Scientist: A tryptophan lines a site rich in leucine and methionine on our target, an EthD domain-containing protein from Penicillium.

The target sequence is MNPNGLSWPTKDLHASTRNGSTWGYVIYRTTYTPHSNAAFLRIIDLLNSYMKQGLYSECVSSENSTSTDTDLTSYHEIWAQHRPIVMNHPRFDGASIDLIRPHFRCWVGQQEDQGYCTQYRMCMVIDEESLQTLLDALPPQECSDEKIIDPMRHVKVVTLLPDSDDEFDSFLGG

The starting minibinder, 63 residues long, is MTKKEFEELKKEYQKLKSIFNPLLGNEKQRERRRKKNKEPMSFFEKLVELDWLMRKLEEAERQ

Modelled complex:
Amino acid sequence: MNPNGLSWPTKDLHASTRNGSTWGYVIYRTTYTPHSNAAFLRIIDLLNSYMKQGLYSECVSSENSTSTDTDLTSYHEIWAQHRPIVMNHPRFDGASIDLIRPHFRCWVGQQEDQGYCTQYRMCMVIDEESLQTLLDALPPQECSDEKIIDPMRHVKVVTLLPDSDDEFDSFLGG
Amino acid sequence: MTKKEFEELKKEYQKLKSIFNPLLGNEKQRERRRKKNKEPMSFFEKLVELDWLMRKLEEAERQ
């Protein structure tokens, strides 16, 4: 970790955005129950708010309090290129990870104009189980101390690495 | 990259993937954990670090 600046992964991302790259997650919706219809867009807004807060917090904490305008420049430049992609189509209702991975691989292969996009190596899945863990989550500015029972909030992650032992036993928070 | 270095990157990738969680408490709670040397990563940090590890593994595999 660079003590005077952003982490190496964030520095790489920043350089890419200055070269015109976009970044973001790709997320598949695989639950299409009536209550998911009412909640899904709010859950996407929630995920985006936590993404934005995480970037902001890194950009602020990477400065020694004596630097001011430079920290916010990196944050604004990176966030301006945030372009998440949401696969929200009933054809994915109930789709397993084994179906999602080949679809994502094919979709990535069709993206000719963003060959430098660093976020096209993995996607996330919101199935019914994941959606249930997110229904009562609050945005970052409304969070209070979660001291009693902390539900395991998660999304499922699918990667495109060719190694054989890509197993998704669980996606638990730290 | 050496074979040993490649295997260490694979181990870090697998570890990060196994603990992926988009919502790790609020900002105040995350800052307290960071000061206690048990820092949970934010949703942003997990996304970009996982992508960076995958990129390094892909580059090493081509060599």

Colleague: All the structures and outcomes here are computed, with nothing measured. Each variant faces the baseline, the best design so far.

Scientist: Rate the binder mutations Y13→L and R33→Q: do they help, hurt or neither?

Colleague: Predicted to be about neutral, so the baseline stays. Y13, in the first helix, hydrogen-bonds to target T159 and lies against L161. Leucine loses that hold and the binder shifts, apparently at little cost. Position 33 has no steady contact either way.

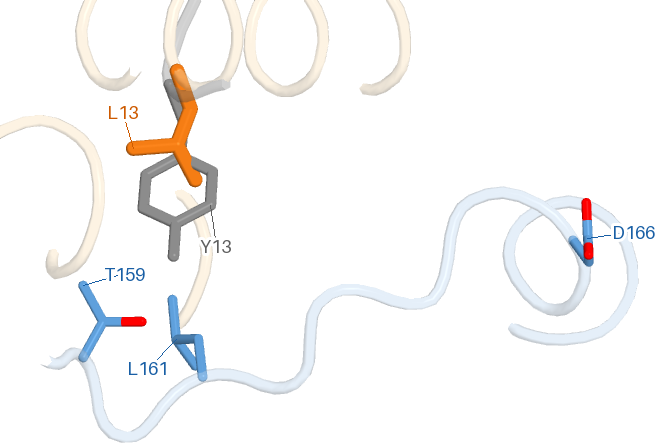
Y13→L near target T159 and L161, with the old side chain gray, the new one orange and target residues blue. Throughout, dashed lines are the polar contacts of just the one model drawn; the text counts only contacts that most of the models share.

Scientist: How is binding affected by S42→L with D51→L?

Colleague: Very negatively, in the prediction. Loop residue S42 only grazes target G54, while D51, in the third helix, forms a salt bridge with target R121. Leucine cannot pair with that charge, but no reliable pose emerges, so the cause is uncertain.

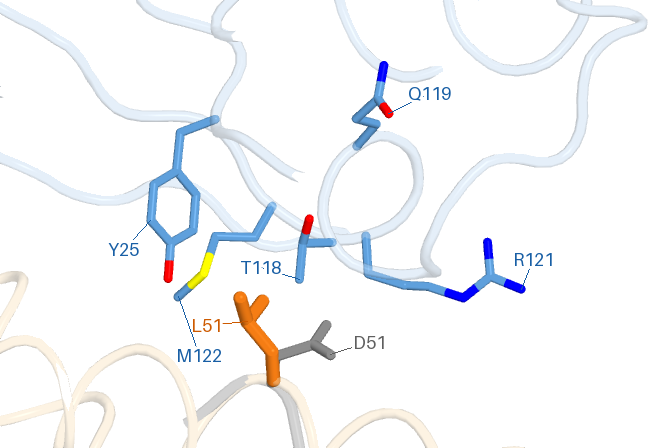
D51→L near target T118 and R121.

Scientist: Does N26→G make the binder less sticky?

Colleague: No, it is modelled as about equally sticky, and isn't kept. This loop asparagine merely brushes target C143, so glycine seems to give up little.

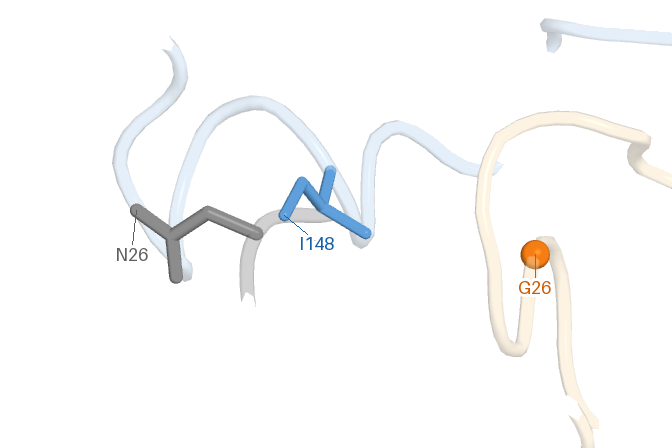
N26→G near target I148, with the old binder laid onto the new pose.

Scientist: Which way does binding move with G25→L and F44→Y?

Colleague: Upward, as predicted, making this the new baseline. Loop residue 25 goes from no steady contact to skimming target Y50 and Q53. In the third helix, tyrosine keeps phenylalanine's packing against target W23, M51, G54 and L55, and adds a hydrogen bond to T10. The pose also shifts, and this pair alone cannot apportion the credit.

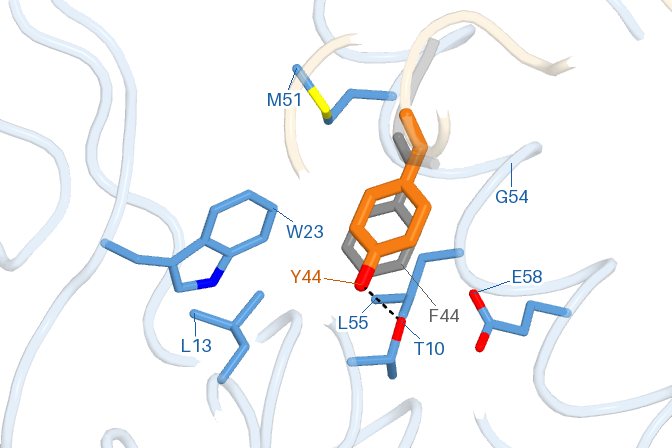
F44→Y among target T10, W23, M51 and L55.

Scientist: Evaluate L24→P: better, worse or equivalent?

Colleague: Computed as roughly equivalent, so L24 stays. This loop leucine nestles against target L46, L47, Y50 and L134, with a backbone hydrogen bond to R153. Proline loses all that. The binder settles differently, but the contacts don't explain so mild a result.

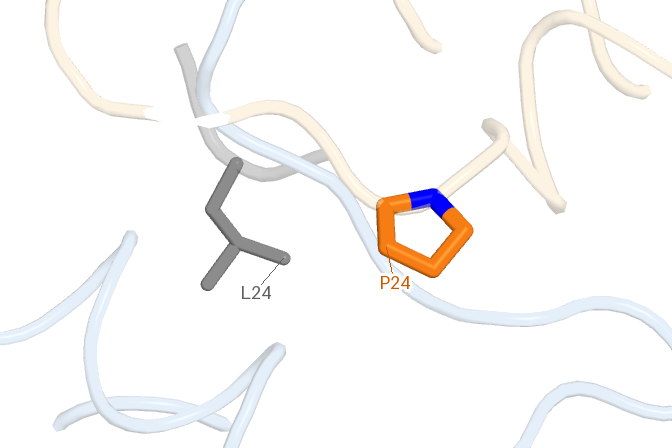
L24→P, with the old binder laid onto the new pose and no target residue close enough to draw.

Scientist: How would you rate R33→A with E61→M?

Colleague: They are expected to hurt. Position 33, in the second helix, still makes no steady contact. Near the binder's end, methionine reaches target L161, P162, F168 and F171, which glutamate did not engage, while binder K17 loses its hydrogen bond to target T159. Extra hydrophobic contact evidently guarantees nothing.

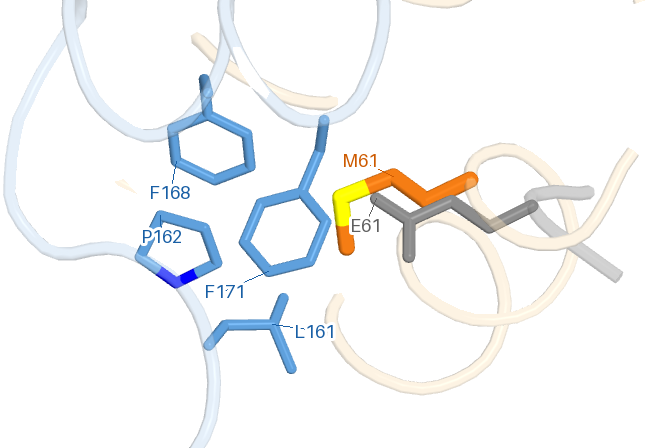
E61→M beside target L161, P162, F168 and F171.

Scientist: What do F20→M and R55→A do to binding?

Colleague: They weaken it, in the model. Loop residue F20 has no steady contact in this baseline, whereas methionine meets target V157 and forms a backbone hydrogen bond with V155. In the third helix, alanine gives up R55's salt bridge to target D12. That loss may outweigh the gain, though the mutations aren't separated.

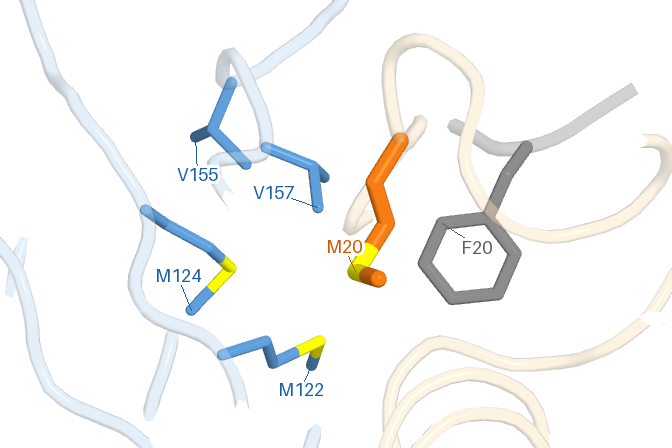
F20→M near target V155 and V157, with the old binder laid onto the new pose.

Scientist: Is the binder less sticky with Y13→P and R32→Q?

Colleague: Yes, far less by prediction. Y13's contacts with target T159 and L161 vanish, and position 32 has no steady partner before or after. Since leucine was tolerated at 13 earlier, I suspect proline disrupts the first helix.

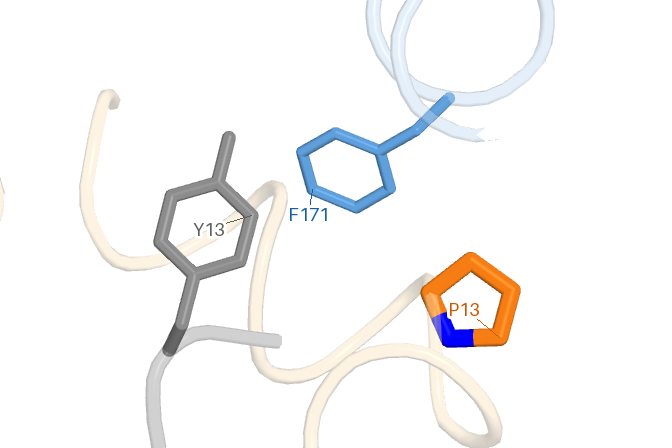
Y13→P near target F171, with the old binder laid onto the new pose.

Scientist: And the direction for N21→H?

Colleague: Downward, computationally. The loop asparagine rests against target H154, whereas histidine only brushes H154 and M152. Its larger ring may fit less well.

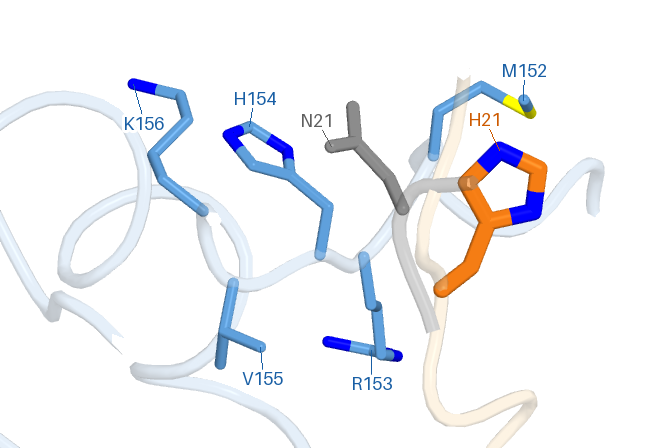
N21→H beside target M152 and H154.

Scientist: Do L23→I and W52→V give a better or worse binder?

Colleague: A worse one is predicted. In the shifted pose, loop residue 23 trades target M152 for a patch including L46, Y50 and L134. In the third helix, W52 covers target W8 and P9 and hydrogen-bonds to D12, but valine retains only P9. Losing that broad ring and its NH is a plausible cause.

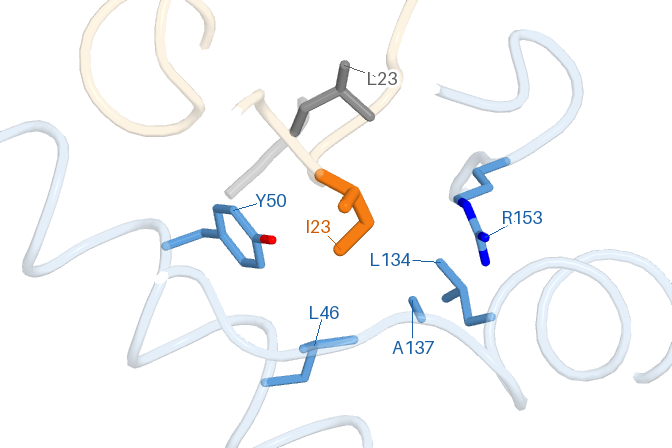
L23→I near target L46, Y50 and L134, with the old binder laid onto the new pose.

Scientist: Does E58→D help or hurt?

Colleague: It hurts predicted binding. Glutamate, late in the third helix, leans on target R121, while aspartate makes no steady contact and the pose moves. The charge is unchanged, so reach probably matters.

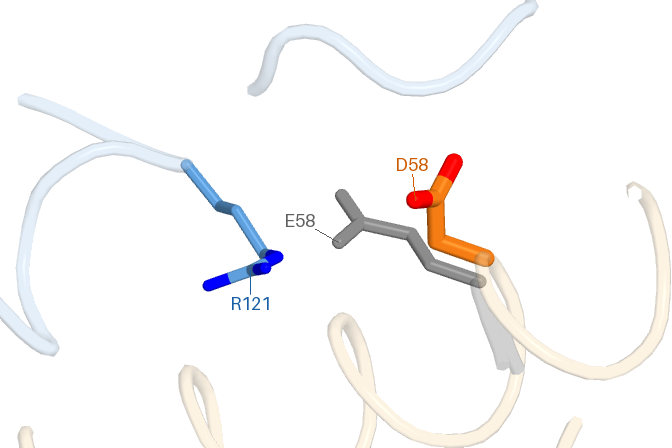
E58→D near target R121.

Scientist: How does binding respond to K17→N with K28→N?

Colleague: Negatively, in the model. K17, in the first helix, hydrogen-bonds to target T159, which asparagine scarcely reaches. K28, in the second, loses its contact with the acidic target D145. Either shortening could be responsible.

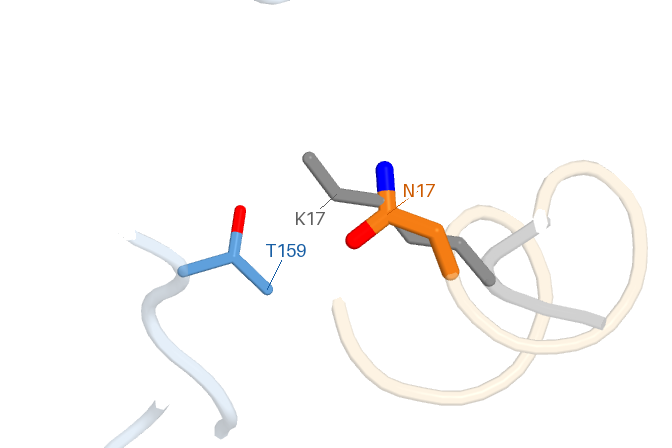
K17→N beside target T159.

Scientist: Would N26→V with R55→V reduce stickiness?

Colleague: Yes, the computed drop is large. Position 26 loses its contact with target P140. Valine at 55 still touches target R121 but cannot form the salt bridge to D12. Both variants replacing R55 fare badly, which implicates that bridge, although each carries another mutation.

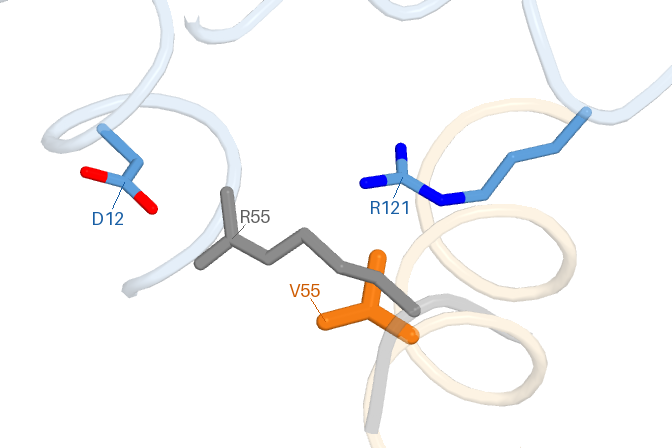
R55→V near target D12 and R121.

Scientist: Which direction does F20→A take binding?

Colleague: Upward, by prediction, and it joins the baseline. Phenylalanine had no steady contact, and alanine only grazes target G173 and G174. But the pose changes: binder L23 meets target L172, N26 hydrogen-bonds to the backbone of target P140, and R30 to target Q53, while Y13 and K17 lose their bonds to target T159. Removing bulk may let the loop settle better.

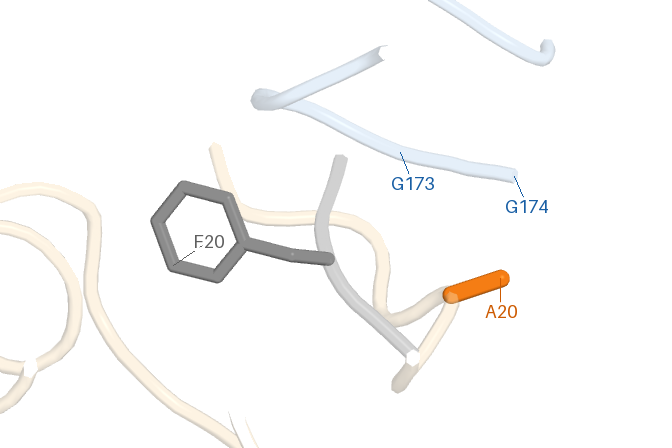
F20→A near target G173 and G174, with the old binder laid onto the new pose.

Scientist: What is your evaluation of E49→T?

Colleague: A far worse binder, as modelled. Threonine sits closer against target P9 than glutamate did, yet binder R30 loses its hydrogen bonds to target Q53 and S57. A beta-branched residue may unsettle the third helix, but the local contact doesn't explain the drop.

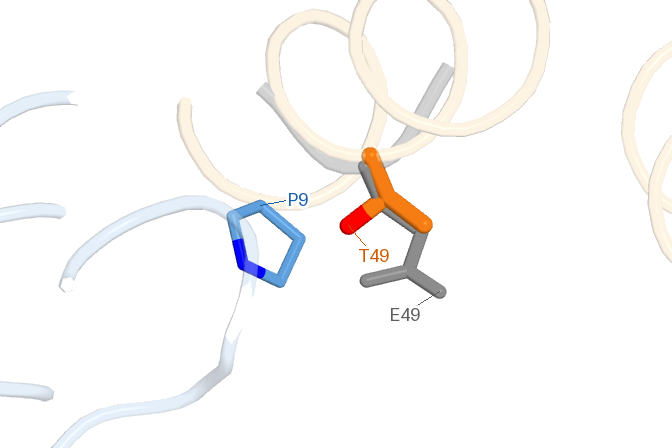
E49→T beside target P9.

Scientist: How does Q14→L rate?

Colleague: About neutral in the prediction, and not carried forward. Neither side chain at this first-helix position steadily touches the target.

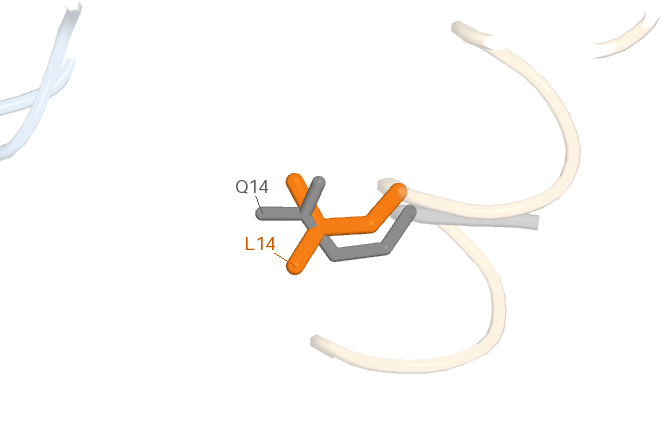
Q14→L, with no target residue close enough to draw.

Scientist: How is binding affected by Y44→F?

Colleague: Negatively, the model says. Phenylalanine packs against the same target residues, including L13, W23, M51 and L55, but cannot hydrogen-bond to T10. This isolates the hydroxyl, suggesting it contributed to the earlier gain alongside G25→L.

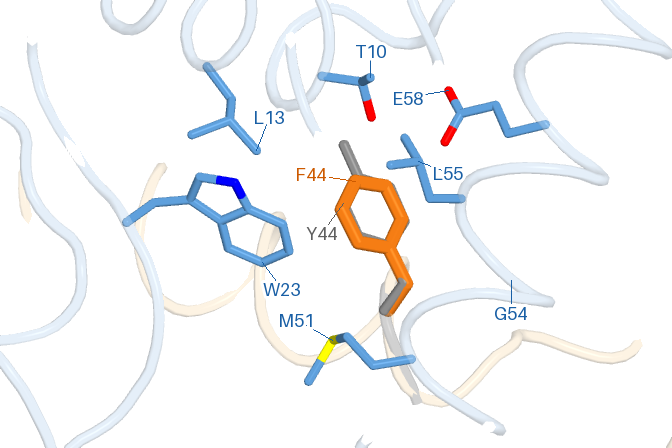
Y44→F among target T10, L13, W23, M51 and L55.

Scientist: Does E27→S leave the binder less sticky?

Colleague: Yes, much less, as computed. E27, in the second helix, hydrogen-bonds to target S57. Serine makes no steady contact, and binder L23 slips off target L172. The longer glutamate may hold this region in place.

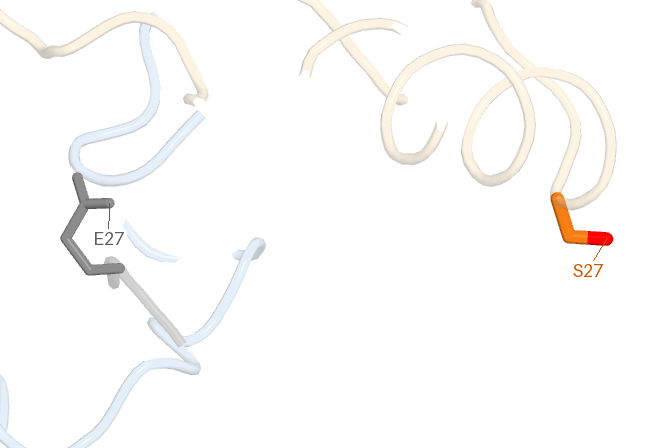
E27→S, with the old binder laid onto the new pose and no target residue close enough to draw.

Scientist: Which design comes out best overall?

Colleague: The one carrying F20→A, G25→L and F44→Y, predicted to bind far better than the start, with a confidently modelled interface.

Its sequence is MTKKEFEELKKEYQKLKSIANPLLLNEKQRERRRKKNKEPMSFYEKLVELDWLMRKLEEAERQ

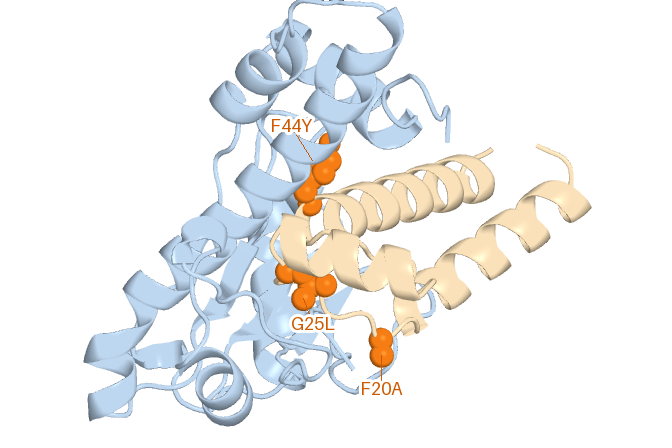
The final complex, with the target pale blue, the binder pale orange and side chains that differ from the start as orange spheres.

Scientist: So what does this target want from a binder?

Colleague: The predictions favor a third helix that lays hydrophobic F43, L47, L50 and M54 against the target's methionine-rich surface, though those positions weren't varied. Tyrosine suits 44, packing by target W23 while bonding to T10, and tryptophan appears to suit 52, over target W8 and P9.

Around that core, they favor polar side chains with enough reach: E27 for target S57, R55 for target D12, and acidic D51 and E58 for target R121. The loop does best with a small residue at 20 and asparagine at 21, and glutamate is preferred to threonine at 49. They argue against shortening those polar side chains, putting proline in the first helix, or adding hydrophobic contact at the expense of existing polar bonds.